# Shaping a nanobody against a Tsi6 domain

A lone tryptophan, the only one in its chain, marks a largely helical site on our target, a Tsi6 domain-containing protein from Gammaproteobacteria. Histidines, leucines and acidic residues share that surface.

Target sequence: MTATDRLSLLQYEHLGLDDVAAAEFKVALGELRKLALGDRYEHHAALHLGDIAEAENRQQLDQTKNWGIGFLQGLTCAQTLTEEQVRALRGVFQAAAKRSLARMPG

Starting nanobody: EVQLVESGGGLVQAGGSLRLSCVASGIDLSRPRMAWYRQPPGNERDWVATISKKSQSYADSVKGRFTVSRDNAKNTLYLQMNSLEPEDTATYYCWDMYNEIWGQGTLVTVSS

A model of the two together, with the target as the first chain:
């Protein structure tokens, strides 16, 4: 497995996103890339952002948020990023979740 | 242990069809993103298709001919390949995007 395979997964077509989810994903991906966390963290964070953008109802959104929380807790426990970096990443996830929720009926 | 096992490959004449399977163990395929990739002889691995929670997407070269699907009860991902061409000859891999796990692959050879 090469690093090229990981980076190709950042393209929305390779993630299987429809047009609405892809538009939200692109906004979130832009915010994520500003954090400059490195390819490994960026790749996995982007998968979570794709899941959040794809959520169609509150139940699905809560599930994707919980997956993201687990990822962030793992990063915190492993001390692989600074506390400030983890907090910034959490903010990116929260903003993505807020946009996805605003799109939902009711 | 997490494993992906591809099967269904073989030798088929151009215009023929094959159905590939990818059986997962130790993971739950109901997660939103699984993909098929292929590696033609002597070439790099190319994306073929992705299935997510609500949609599927395909590389332009296979669109209309290949269909990705899954059966969550059997924890199995499928790739239906129709109207096969010699250019489809490759080792096909399923890919778990979240665990970054590849199967060992299944060889498809399309003769003219």
């Amino acid at each position: 497995m090469t690093a090229t395979d990981r980076l190709s997964l950042l393209q929305y077509e390779h993630l299987g996103l429809d047009d609405v989810a892809a538009a939200e994903f692109k906004v979130a991906l832009g915010e994520l890339r500003k954090l400059a966390l490195g390819d490994r963290y960026e790749h996995h964070a982007a998968l979570h952002l794709g899941d959040i953008a794809e959520a169609e109802n509150r139940q699905q959104l809560d599930q994707t948020k919980n997956w993201g929380i687990g990822f962030l807790q793992g990063l915190t426990c492993a001390q692989t990023l600074t506390e400030e970096q983890v907090r910034a990443l959490r903010g990116v996830f929260q903003a993505a979740a807020k946009r996805s929720l605003a799109r939902m009926p009711g | 242990e997490v494993q992906l096992v591809e099967s269904g490959g073989g030798l088929v004449q151009a215009g023929g069809s094959l159905r590939l399977s990818c059986v997962a163990s130790g993971i739950d395929l109901s997660r939103p993103r699984m993909a098929w990739y292929r590696q033609p002889p002597g070439n790099e691995r190319d994306w073929v298709a992705t299935i997510s929670k609500k949609s599927q997407s395909y590389a332009d070269s296979v669109k209309g001919r290949f269909t990705v699907s899954r059966d969550n009860a059997k924890n199995t991902l499928y790739l239906q390949m129709n109207s096969l061409e010699p250019e489809d000859t490759a080792t096909y891999y399923c890919w778990d995007m979240y665990n970054e796990i590849w199967g060992q692959g299944t060889l498809v050879t399309v003769s003219s």

Every structure and binding effect here is predicted by computer, and none is measured in a laboratory. Residues are numbered sequentially along each chain, without an antibody numbering scheme. Mutations are always in the binder, and each variant is built on and compared with the best design so far.

## CDR2 and CDR3

Problem: Binder K54 forms a salt bridge with target D18 and rests against E56, while binder E100 hydrogen-bonds to target H44. What do K54Y and E100K do?

Solution: The pair is predicted to be severely damaging. No reliable binding arrangement emerges, so the lost polar contacts are only a possible cause.

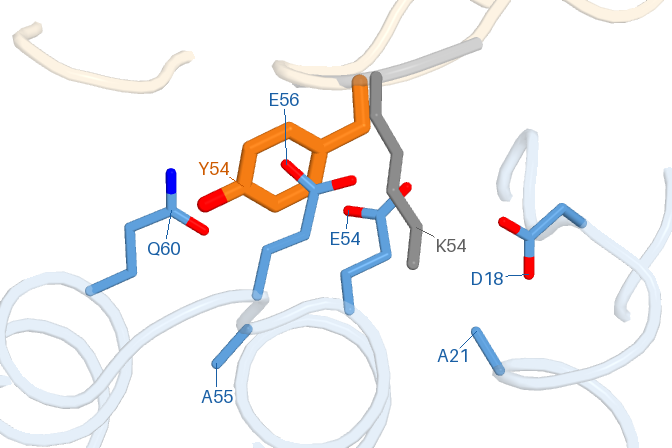
K54Y is overlaid on the earlier pose near target D18, E54 and E56, with the old side chain gray, the new one orange and target residues blue. Here and below, any dashes link polar atoms that lie close in one sampled model; the description keeps to bonds found in a majority of the models.

Problem: Besides K54's salt bridge, binder S57 hydrogen-bonds to the target's E13 backbone, M97 and Y98 lie on target L47, and Y98 bonds to D51. How does a variant with K54D, S57N, M97P and Y98R fare?

Solution: It is predicted to weaken binding, and its placement is uncertain. Aspartate may repel target D18, or proline may distort CDR3.

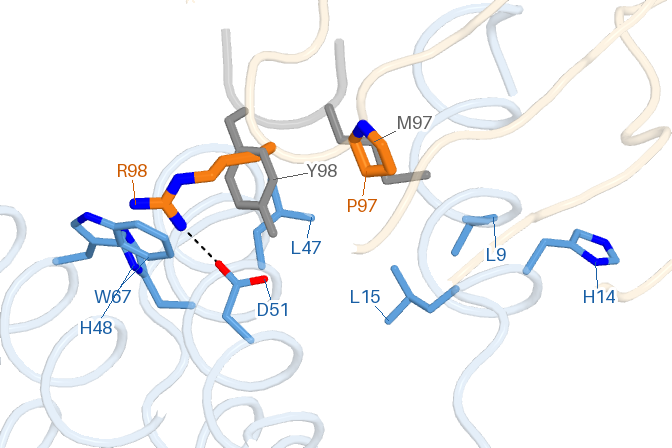
Y98R and M97P are shown with target L15, L47 and D51.

Problem: What if S57D and M97T replace the binder residues touching the target's E13 backbone and L47?

Solution: Predicted binding weakens greatly, again without a dependable pose. Threonine offers less nonpolar surface and aspartate adds charge near acidic residues, so either could be responsible.

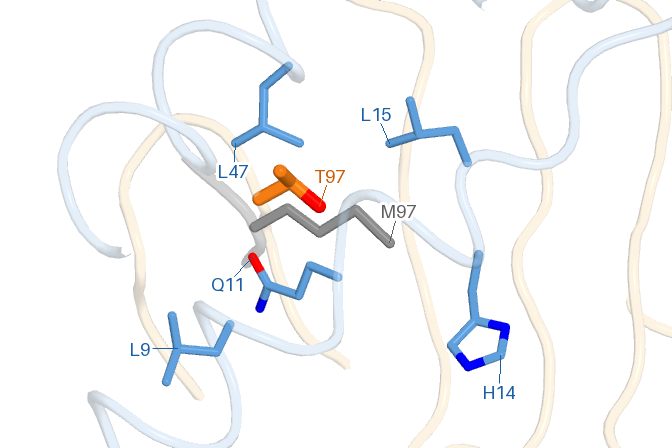
M97T is shown with target H14, L15 and L47.

Problem: K54F and M97F replace the lysine paired with target D18 and the methionine on target L47. What follows?

Solution: The change is predicted to be advantageous, and this becomes the best design so far. Binder F54 lies against target E54, Q60 and T64, while F97 nestles among target L9, H14, L15 and L47. Binder Y37 also gains a hydrogen bond to target H14. Added nonpolar packing probably outweighs the lost salt bridge, though neither ring can take sole credit.

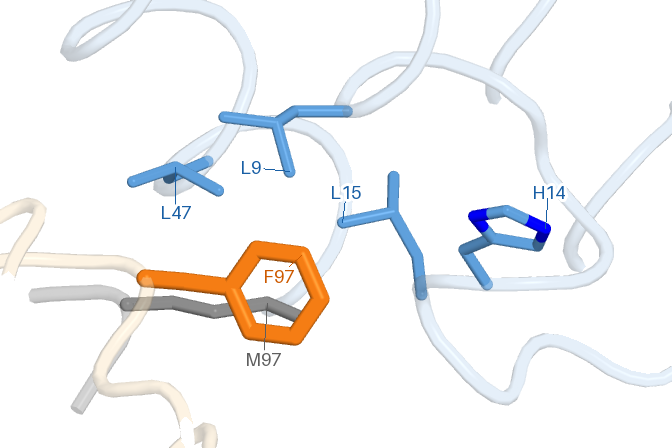
M97F is shown with target L9, H14, L15 and L47.

## CDR1 and CDR2

Problem: Binder R31 now hydrogen-bonds to target H48 and leans on W67, and binder S55 bonds to target E54. What is the effect of R31W with S55N?

Solution: The pair is predicted to be tolerated, with no clear gain, and is not kept. Binder N55 preserves the bond, while W31 finds no lasting partner, suggesting that R31's contacts are dispensable here.

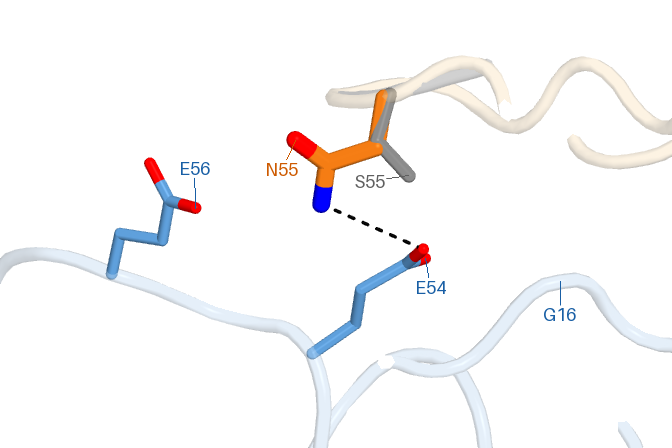
S55N is shown with target G16, E54 and E56.

Problem: Binder S55 bonds to target E54, and S57 sits against target G16. What happens with S55N and S57G?

Solution: This variant is predicted to strengthen binding and becomes the best design so far. Both new residues only graze the target, but binder W47 gains a hydrogen bond to the target's H14 backbone. Asparagine and glycine accommodate unusual backbone angles, so they may help CDR2 settle.

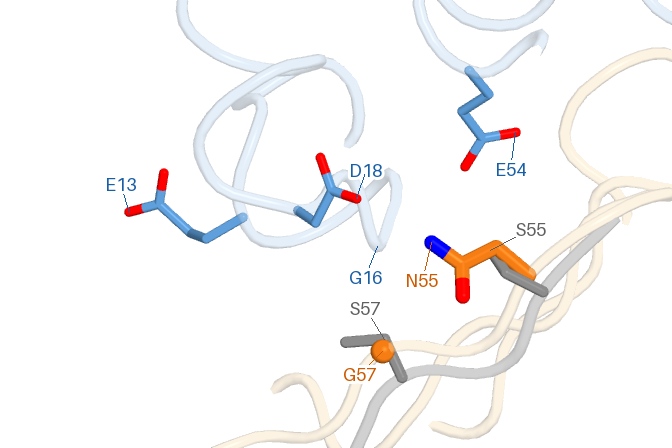
S55N and S57G are shown with target G16, D18 and E54.

## The central acids and their surroundings

Problem: Binder F54 rests on target Q60 and T64. Binder Y98 lies against target L47 and H48 and hydrogen-bonds to D51. What do F54R and Y98F bring?

Solution: They are predicted to be damaging. Binder R54 forms a salt bridge with target D18 but also approaches the like-charged R103, and F98 only brushes target H44 and L47. Repulsion and reduced packing may outweigh the new charge pair.

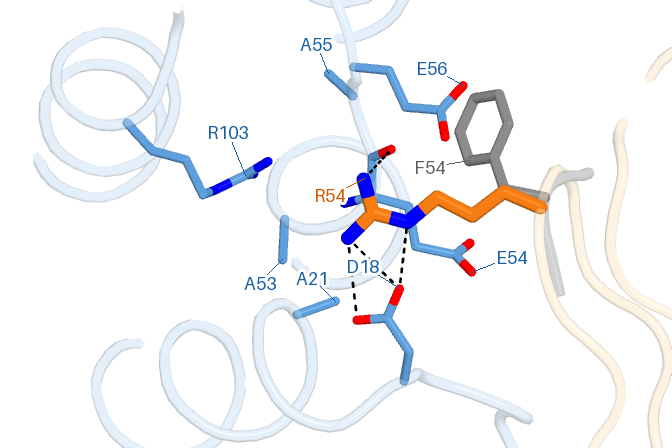
F54R is shown with target D18, E56 and R103, with the old binder laid onto the new pose.

Problem: Binder R33 forms salt bridges with target D51 and E54 and hydrogen-bonds to the L15 backbone. Binder K53 touches target W67, F54 touches Q60 and T64, and W95 touches L9. How do R33M, K53S, F54N and W95M fare?

Solution: A large loss of binding is predicted, with no trustworthy pose. Methionine cannot pair with the acids as R33 does, a plausible cause among several.

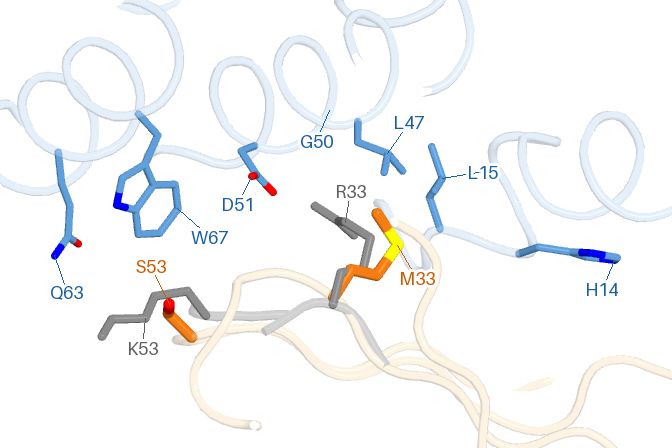
R33M and K53S are overlaid on the earlier pose near target L15, D51 and W67.

Problem: Binder K53 lies on target W67, and F97 sits among target L9, H14, L15 and L47. What comes of K53R and F97I?

Solution: The variant is predicted to be strongly damaging. Binder R53 still reaches target W67. I97 gains a backbone hydrogen bond to target H43 but, of the ring's partners, keeps only L47. Isoleucine probably underfills this hollow.

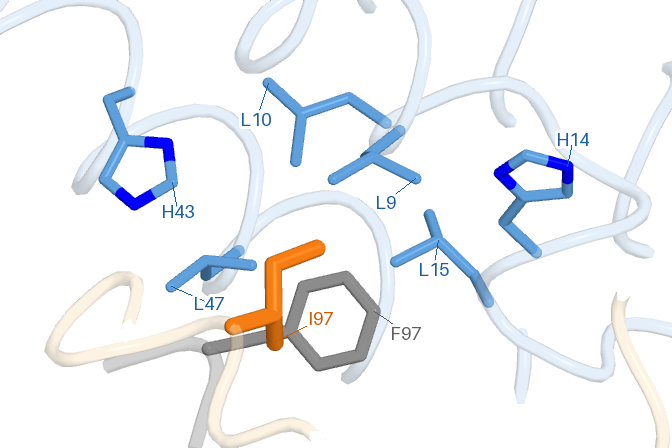
F97I is shown with target H14, L15, H43 and L47.

Problem: Binder S30 skims target W67, while R33 engages target L15, D51 and E54. What about S30Q with R33L?

Solution: Binding is predicted to weaken sharply, and no arrangement is convincing. Since S30 makes so little contact, losing R33's charge and hydrogen bonding is the likelier cause.

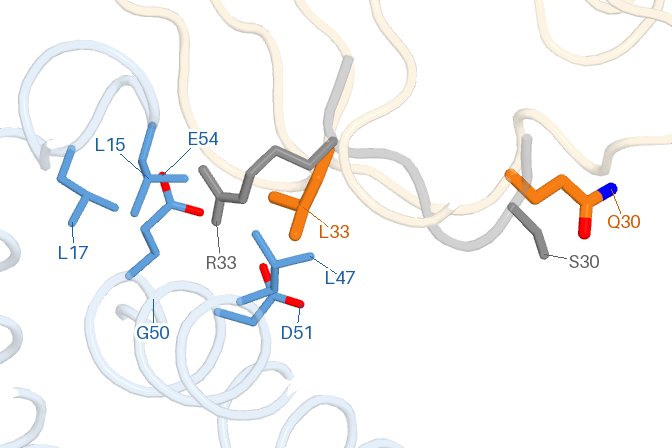
R33L and S30Q are overlaid on the earlier pose near target L15, D51 and E54.

## The leucine hollow and its neighbors

Problem: Binder F54 covers target Q60 and T64, N55 grazes G16, D18 and E54, F97 occupies the hollow beside L15, and Y98 bonds to D51. What do F54N, N55S, F97W and Y98L do together?

Solution: The combination is predicted to be very damaging. Binder N54 and S55 make new hydrogen bonds, and W97 contacts target H14, L15, H43 and L47. However, L98 hardly reaches the target, and binder Y37 loses target H14. The larger ring may disturb the fit.

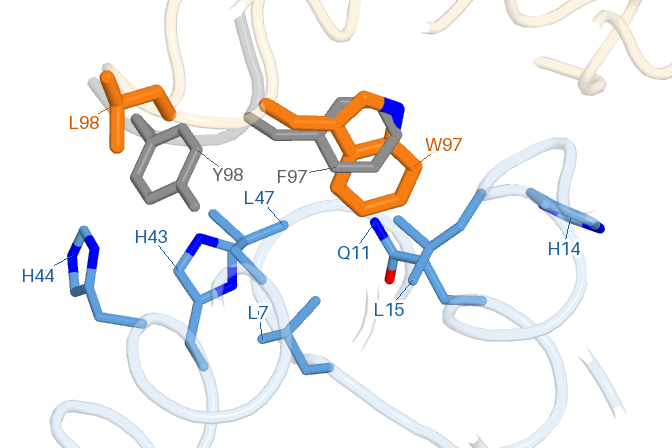
F97W and Y98L are shown with target H14, L15, H43 and L47.

Problem: Binder R31 touches target H48 and W67, R33 pairs with D51 and E54, G57 skims G16, and Y98 meets L47, H48 and D51. What results from R31K, R33V, G57L and Y98P?

Solution: This set is predicted to weaken binding drastically, leaving no credible pose. Removing R33 is again a suspect, although proline could also bend CDR3.

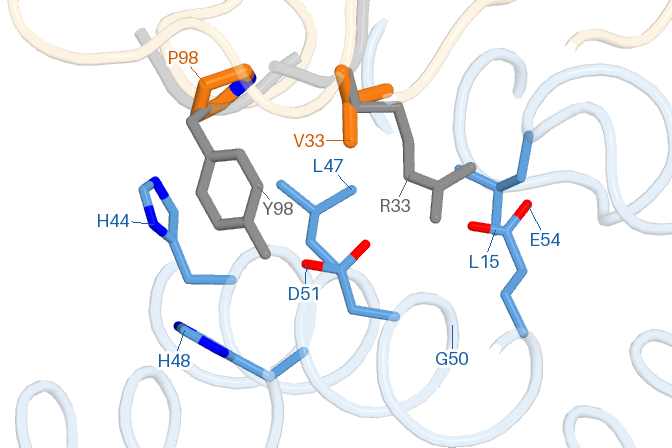
R33V and Y98P are overlaid on the earlier pose near target L47, D51 and E54.

Problem: With binder K53 on target W67 and F97 in the leucine hollow, how do K53I and F97W perform?

Solution: The predicted effect is heavily damaging. Binder I53 stays on target W67, but W97 meets target L7, L10, H43 and L47, leaving H14 and L15. Binder Y37 loses its bond to target H14, as with the previous W97, and R33 loses its bond to L15. Tryptophan may be too bulky here.

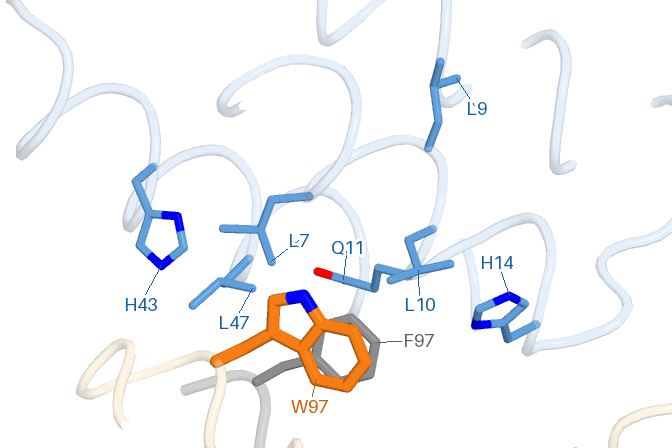
F97W is shown with target L7, L10, H43 and L47.

## The edges and the center

Problem: Binder D28 and P32 currently have no stable target contacts. Binder Y98 meets target L47, H48 and D51, and E100 now forms a salt bridge with target R6. What do D28T, P32N, Y98Q and E100R do?

Solution: They are predicted to be advantageous, giving a new best design so far. Binder R100 pairs with target D39 and lies along H43, Q98 keeps contact with L47, and F54 gains W67. Binder T28 and N32 remain unengaged. The new salt bridge may help, but its contribution is not isolated.

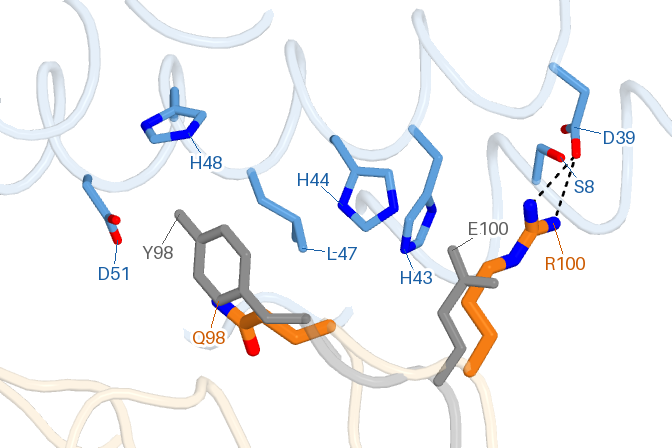
E100R and Y98Q are shown with target D39, H43 and L47.

Problem: Binder R31 rests on target W67, and S52 hydrogen-bonds to target E54. What is the result of R31I and S52P?

Solution: Weaker binding is predicted. Binder I31 has no persistent contact, and P52 touches target E54 without bonding to it. Binder K53 gains a salt bridge with target D51, but W47 loses its bond to H14. Since R31 was replaceable earlier, proline seems the likelier cause.

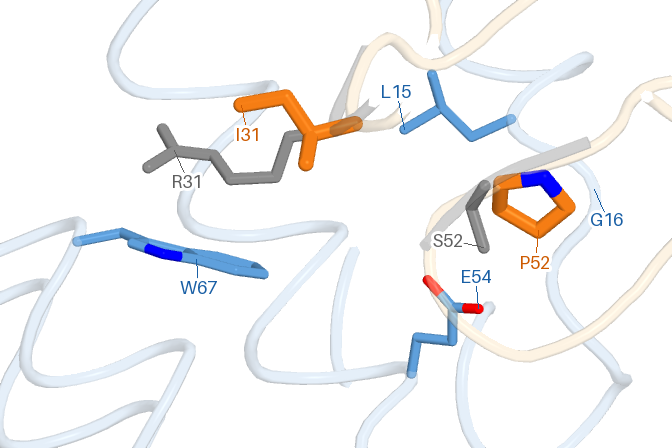
S52P and R31I are shown with target G16, E54 and W67.

Problem: Binder R33 bridges target D51 and E54 and bonds to the L15 backbone, while R100 pairs with target D39. How do R33K and R100Y fare?

Solution: The pair is predicted to weaken binding greatly, and the binder shifts. Its K33 keeps the salt bridges but loses the backbone bond, and Y100 trades target D39 for R6 and H44. Charge alone may not replace arginine's forked hydrogen-bonding group, though either mutation could be responsible.

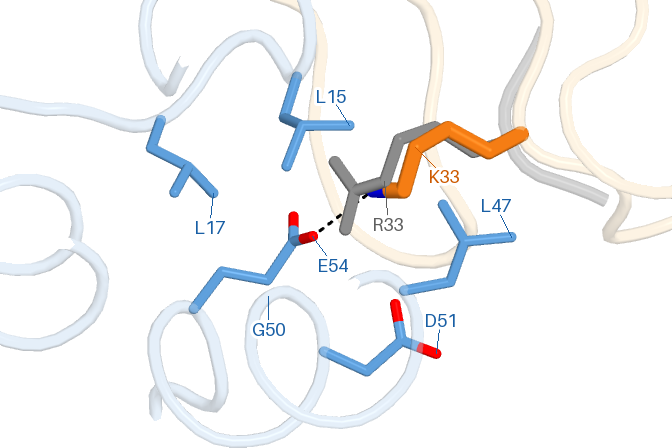
R33K is shown with target L15, D51 and E54.

## The whole interface

The best design overall carries D28T, P32N, K54F, S55N, S57G, M97F, Y98Q and E100R. It is predicted to bind far more strongly than the start, with a confidently modelled interface.

Final nanobody: EVQLVESGGGLVQAGGSLRLSCVASGITLSRNRMAWYRQPPGNERDWVATISKFNQGYADSVKGRFTVSRDNAKNTLYLQMNSLEPEDTATYYCWDFQNRIWGQGTLVTVSS

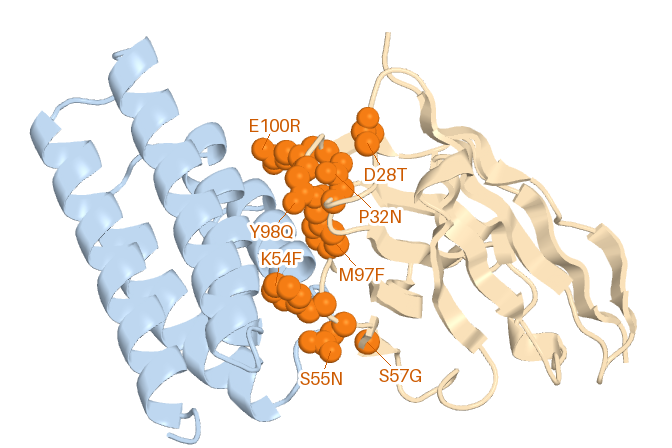
The final complex has the target in pale blue, the binder in pale orange and side chains that differ from the start as orange spheres.

## What this target wants

The predictions favor arginine at binder position 33, pairing with target D51 and E54 and bonding to the L15 backbone. They favor phenylalanine at 97, against target H14, L15 and L47, and at 54, against Q60, T64 and W67.

Around these, binder Y37, W47 and T50 hydrogen-bond to target H14, S52 to E54, and W95 to Q11. Arginine at binder position 100 suits target D39, though lysine there appears in a poorly performing variant. Asparagine at 55 and glycine at 57 are favored together, while position 31 looks more forgiving.

The predictions argue against replacing R33, putting smaller or bulkier residues in place of F97, exchanging F54 for a polar residue, and introducing proline at the contact positions tried. Every variant combines mutations, so these preferences remain inferences.